The target, the beta subunit of an aromatic-ring-hydroxylating dioxygenase from Mycobacteriales: MLTSSVEDRRARAAYLVDELLAAYARAVDDQDFTAWLALFASECAYEVRAMENVREGLPLAYMMDDCRERLADRVKMIQEVWAGTVEPYDTRHFQQRTAMRELGEDRWEVRSNVLVTYTGASGEPGILVSGYSEDVVVFDDETALFQQKFVVVDNTPPRYLVYPV

The starting design, a 65-residue minibinder: GSFPFFDLYELIYIVKVDKKNQDKIEEIKKDSKLKKEIIKGIKKYLKKAPKDEQEALKEVLKELN

The site centers on a target loop and strand running from L58 to D65. Around it lie the target's basic R70 and R74, acidic E52 and E56, hydrophobic M77, V81 and W82, and a loop from T156 to L161. All structures and effects here come from computation, and no binding has been measured. Each binder mutant is compared with its parent, the best design so far.

## Mutant 1: F5V

Binder F5, in the N-terminal loop, rests against target R49, P59 and M64. Taken alone, F5V is predicted to bind much more tightly than the parent. Valine contacts target P59, L60, A61 and M64, and binder Y9 gains a backbone hydrogen bond to target Y62. The smaller side chain probably lets the backbones settle together. This mutant becomes the parent.

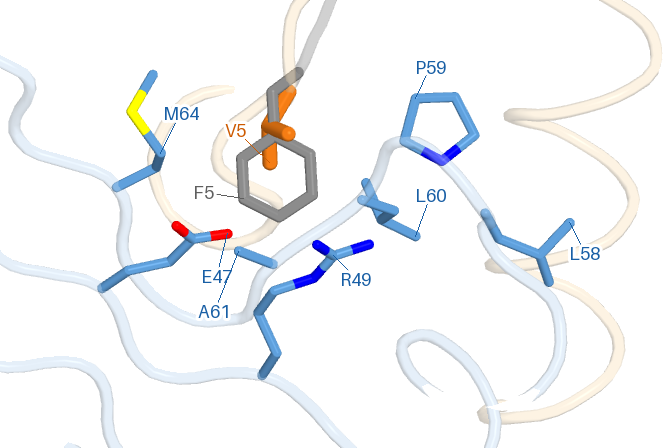
F5V, with the old side chain gray, the new one orange, and target residues including R49, P59 and M64 blue. These views use one predicted model apiece and draw its polar contacts as dashes; the discussion ignores those that don't recur across predictions.

## Mutant 2: P4R

Binder P4, in the same loop, only grazes target P59. P4R is expected to lower affinity. Arginine makes the same marginal contact, so the interface offers no clear explanation. The parent stays.

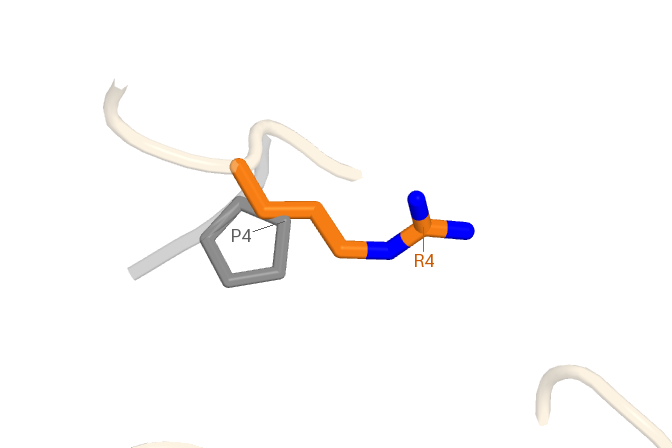
P4R, with no target residue close enough to draw.

## Mutant 3: L8F and L34R

Binder L8, in helix 1, touches target L60 and shares a backbone hydrogen bond with A61, while binder L34, in helix 3, brushes target P59. The prediction is a far worse binder, and it is dropped. No reliable pose emerges. Phenylalanine may crowd the target strand, but either mutation could be responsible.

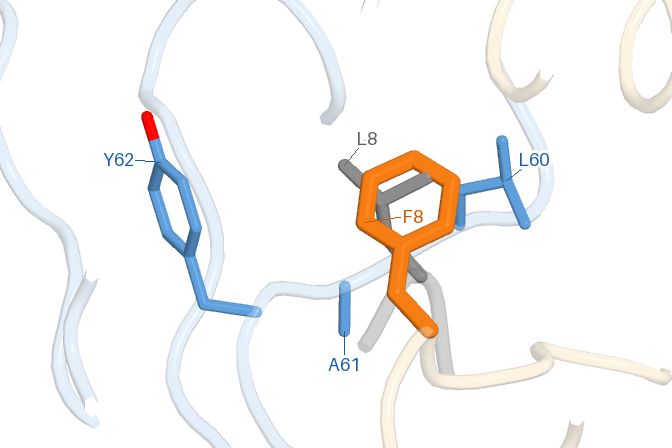
L8F beside target L60, A61 and Y62.

## Mutant 4: F6V and E37K

Binder F6 bonds through its backbone to target P59 and A61, and binder E37, in helix 3, leans on target P59. As far as predicted binding goes, the pair is beneficial. V6 keeps those bonds and adds target L60, while K37 adds target L58, although binder V5 loses contact with target P59 through A61. Better packing around this loop may explain the gain. Both mutations carry forward.

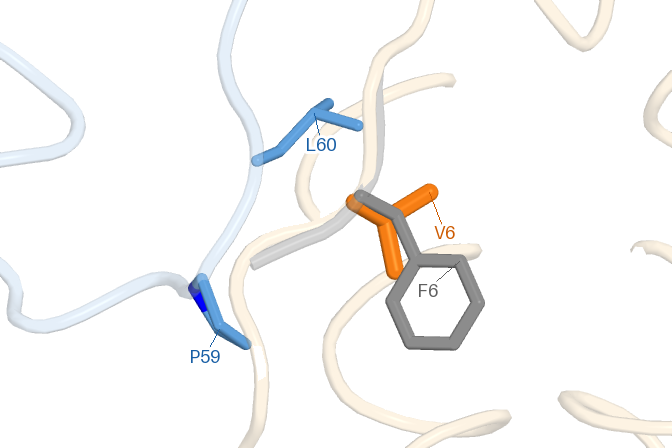
F6V beside target P59 and L60.

## Mutant 5: K44L and E53M

Binder K44, in helix 3, forms salt bridges with target E52 and E56, and binder E53, in helix 4, lies against target Y160. The computed result is an improvement. L44 gives up the bridges and only skims the surface, M53 stays on target Y160, and binder Y45 gains target T156. Methionine plausibly suits an aromatic ring better than glutamate does, though neither mutation is tested alone. Both are kept.

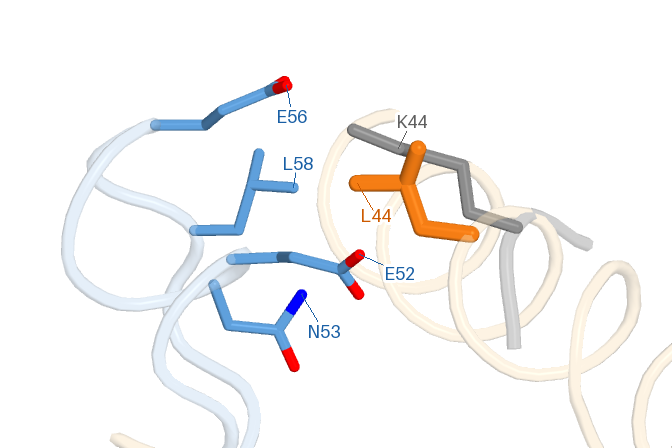
K44L near target E52, N53, E56 and L58.

## Mutant 6: G1S and P4R

Binder G1 has no lasting contact, and P4 sits at the fringe of target P59. The pair leaves predicted affinity about where it was. Neither new residue engages further, though binder V5 and L34 pick up target A61 and P59, respectively. Either G1S or the changed parent might mask the earlier cost of P4R. Neither mutation is kept.

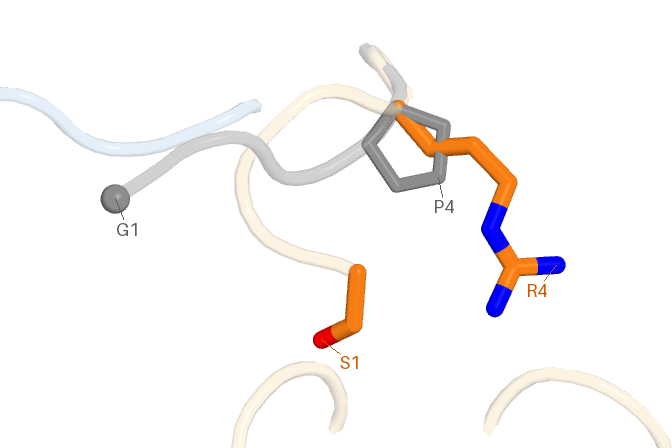
G1S and P4R, with no target residue within drawing range.

## Mutant 7: V6K and L8S

Binder V6 and L8 both cover target L60 and hydrogen-bond to the target backbone, with L8 also touching target Y62. This mutant is predicted to bind far less tightly than the parent. It cannot be placed with confidence. Polar side chains probably remove the hydrophobic cover that supports the backbone pairing. The parent stays.

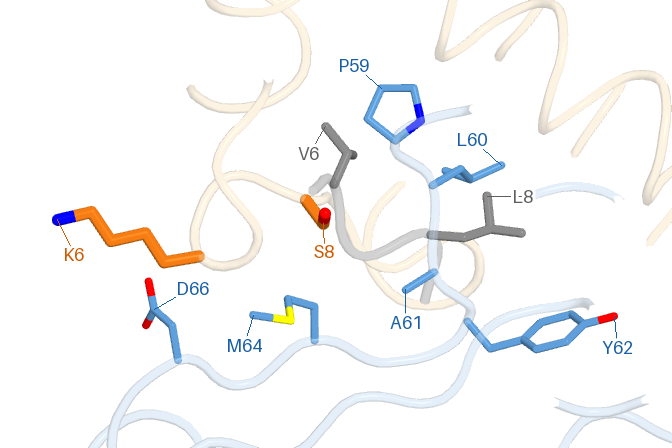
V6K and L8S laid onto the parent's pose, near target P59, L60, A61 and Y62.

## Mutant 8: D7A and Y9E

Binder D7 makes salt bridges with target R70 and R74 and bonds to the backbone of M64. Binder Y9 nestles among target Y62, M63, Y160 and L161. The mutations are expected to lower affinity sharply. A7 loses its polar interactions. E9 reaches target R74, but sits near acidic D65 and abandons Y160 and L161. The replacement bridge apparently cannot repay these losses, and the pair is dropped.

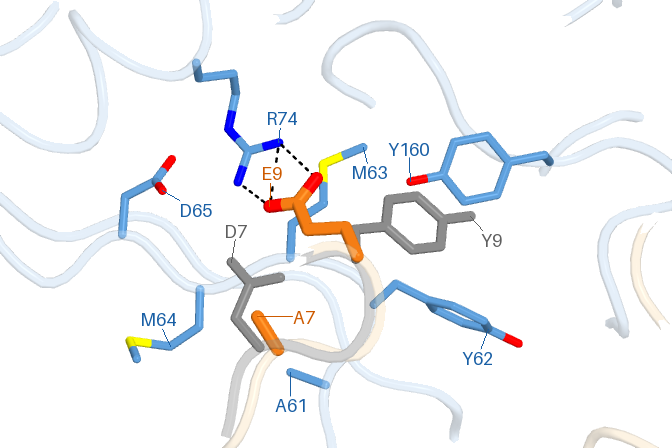
D7A and Y9E among target Y62, M63, D65, R74 and Y160.

## Mutant 9: P4W and I42F

Binder P4 and I42, the latter in helix 3, make glancing contact with target P59 and L60, respectively. The modelled outcome is a much worse binder. F42 now presses on target L60, W4 remains peripheral, and binder F3 loses target P59. Added bulk at either position may disturb the fit. The parent stays.

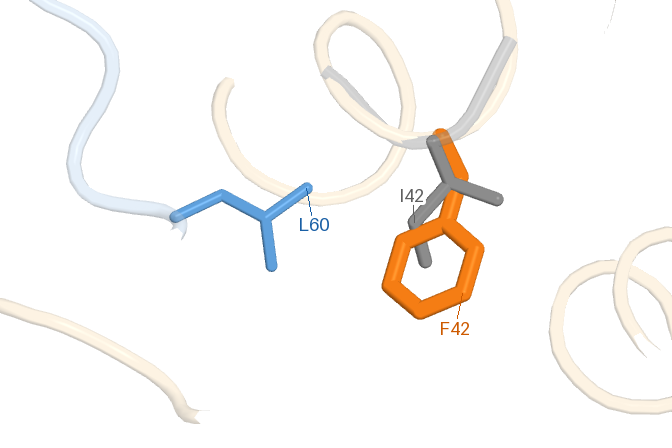
I42F beside target L60.

## Mutant 10: I42L and K48L

Binder I42 grazes target L60, while binder K48 pairs with target E52 and touches T156. For predicted binding, the combination is detrimental and is dropped. L48 keeps target T156 but loses the salt bridge, and L42 contacts target L60 as binder L8 lets go of it. Either the missing charge or the shifted packing could be the cost.

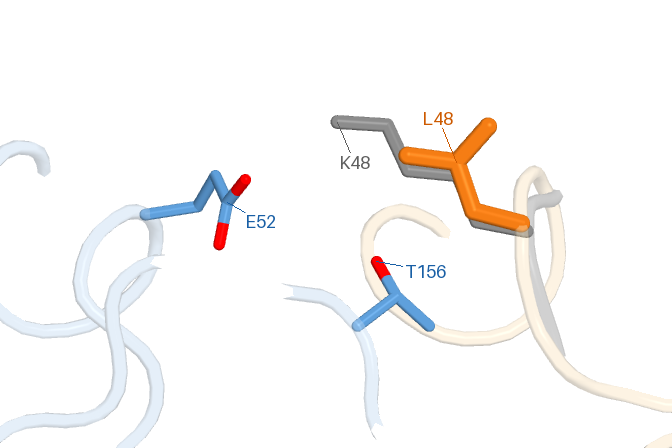
K48L beside target E52 and T156.

## Mutant 11: D7L and Y9W

Binder D7 holds target R70 and R74, and binder Y9 hydrogen-bonds to the backbone at target Y62 and L161. The computed result is a large setback, with no trustworthy pose. Leucine cannot pair with arginine, and tryptophan is bulkier than tyrosine and lacks its hydroxyl, so both may contribute. Neither is kept.

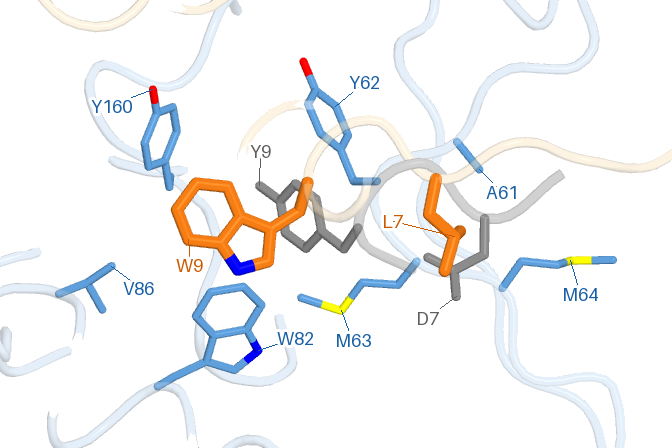
D7L and Y9W near target Y62, M63, M64, W82 and Y160.

## Mutant 12: D18E

Binder D18 lies in a loop without steady target contact. D18E leaves predicted affinity essentially as is. Glutamate also finds no partner, which fits a conservative change away from the interface. The parent stays.

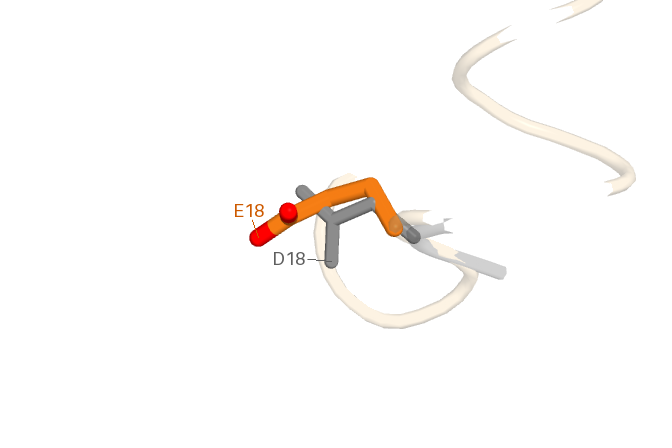
D18E, with no target residue near enough to show.

## Mutant 13: Y13A and S32E

Binder Y13, in helix 1, lies on target M77, V81 and W82, while binder S32, in helix 3, has no regular partner. This mutant is predicted to bind more tightly than the parent. A13 still touches target V81 and W82, and binder V5, I12 and K16 gain target R49, W82 and T85, respectively. Removing the ring may let helix 1 move closer, although an indirect effect of the unengaged E32 is possible. Both carry forward.

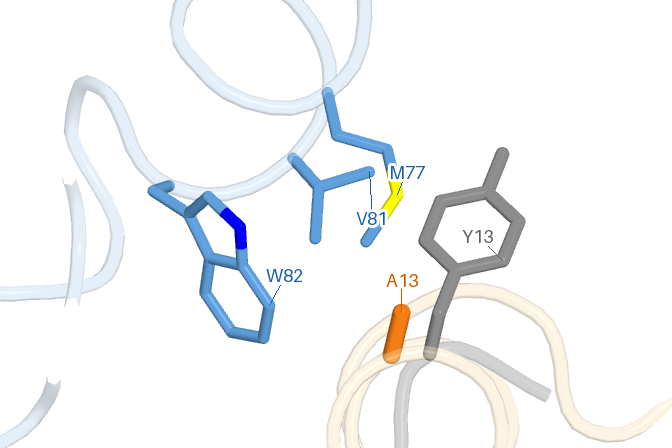
Y13A facing target M77, V81 and W82.

## Mutant 14: P4G and M53Q

Binder P4 skims target P59, and binder M53 rests on target Y160. These mutations are expected to lower affinity. Q53 keeps its contact and adds a hydrogen bond to the target R159 backbone, but binder F3, V5 and D52 lose packing on target P59, R49 and Y160, respectively. Glycine may loosen the loop, or glutamine may suit the ring less well. Both are dropped.

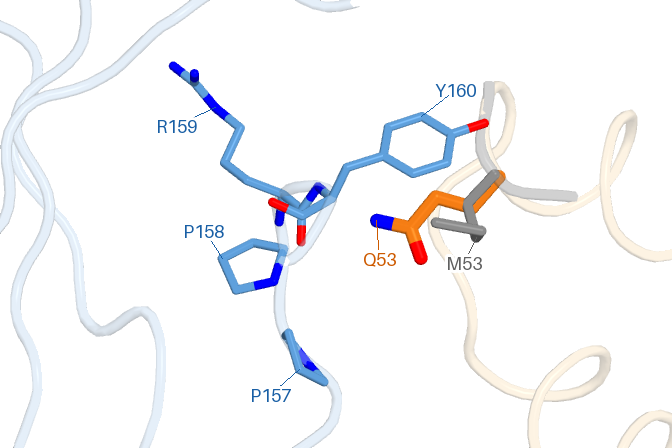
M53Q beside target P157, P158, R159 and Y160.

## Mutant 15: I12F and K20N

Binder I12 touches target W82, while binder loop residue K20 makes no steady contact. The prediction is a worse binder. N20 stays free and F12 adds target Y160, but binder L8, A13 and D52 lose packing on target L60, W82 and Y160, respectively. The ring probably displaces its neighbors. The parent stays.

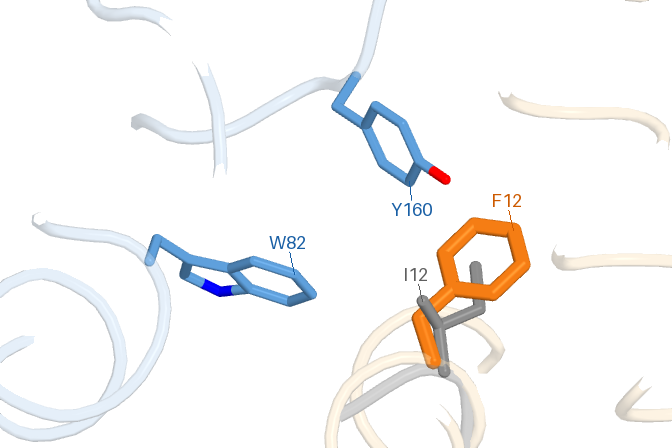
I12F near target W82 and Y160.

## Mutant 16: V5F and K40Y

Binder V5 contacts target R49 and M64, and binder K40, in helix 3, bridges to target E56 and touches L58. In terms of predicted binding, the pair is strongly detrimental. F5 regains target P59, Y40 trades the salt bridge for a hydrogen bond, and binder D7, A13 and K37 each lose some packing. Mutant 1 suggests that phenylalanine is a poor fit here, though K40Y may add to the loss. Neither is kept.

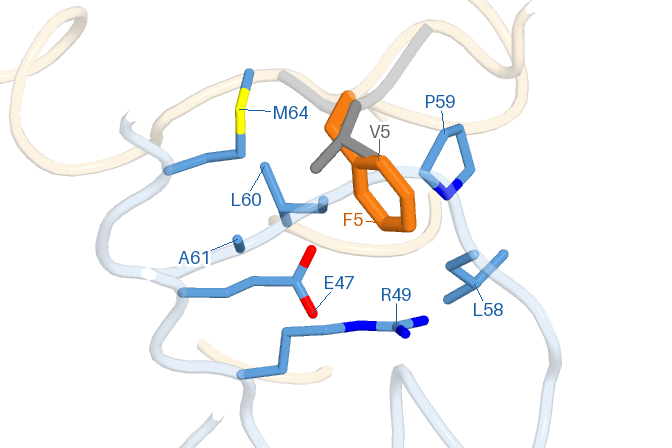
V5F among target R49, P59, L60, A61 and M64.

## The final design

The best design is mutant 13, carrying F5V, F6V, Y13A, S32E, E37K, K44L and E53M. Its interface is modelled confidently, and it is predicted to bind far better than the start.

Its sequence: GSFPVVDLYELIAIVKVDKKNQDKIEEIKKDEKLKKKIIKGIKLYLKKAPKDMQEALKEVLKELN

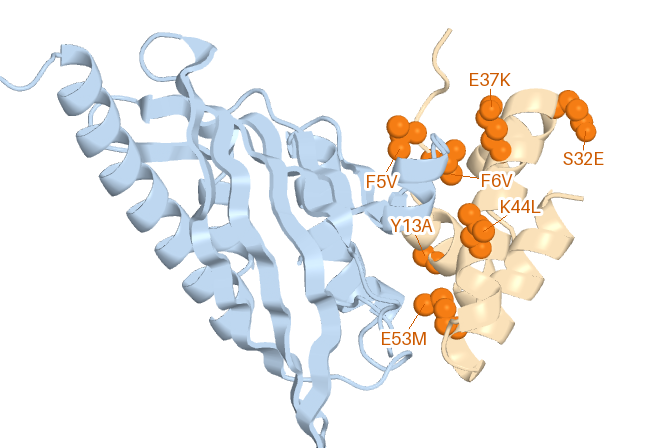
The final complex, with the target pale blue, the binder pale orange and the mutated side chains as orange spheres.

The predictions favor an interface carried by binder positions 5 to 9, with backbone hydrogen bonds to target P59, A61 and Y62. Valine at 5 has the clearest support. Paired mutations suggest compact hydrophobic residues at 6 and 8 over target L60, aspartate at 7 for target R70 and R74, and tyrosine at 9 against target Y160 and L161.

Around this core, again judging from pairs, they favor isoleucine at binder position 12 and alanine at 13 beside target W82, methionine at 53 on target Y160, and lysines at 40 and 48 opposite target E56 and E52. The salt bridges from binder position 44 appear dispensable. The predictions disfavor aromatic bulk at binder position 5, probably also at 8, 12 and 42, and polar replacements at 6 and 8.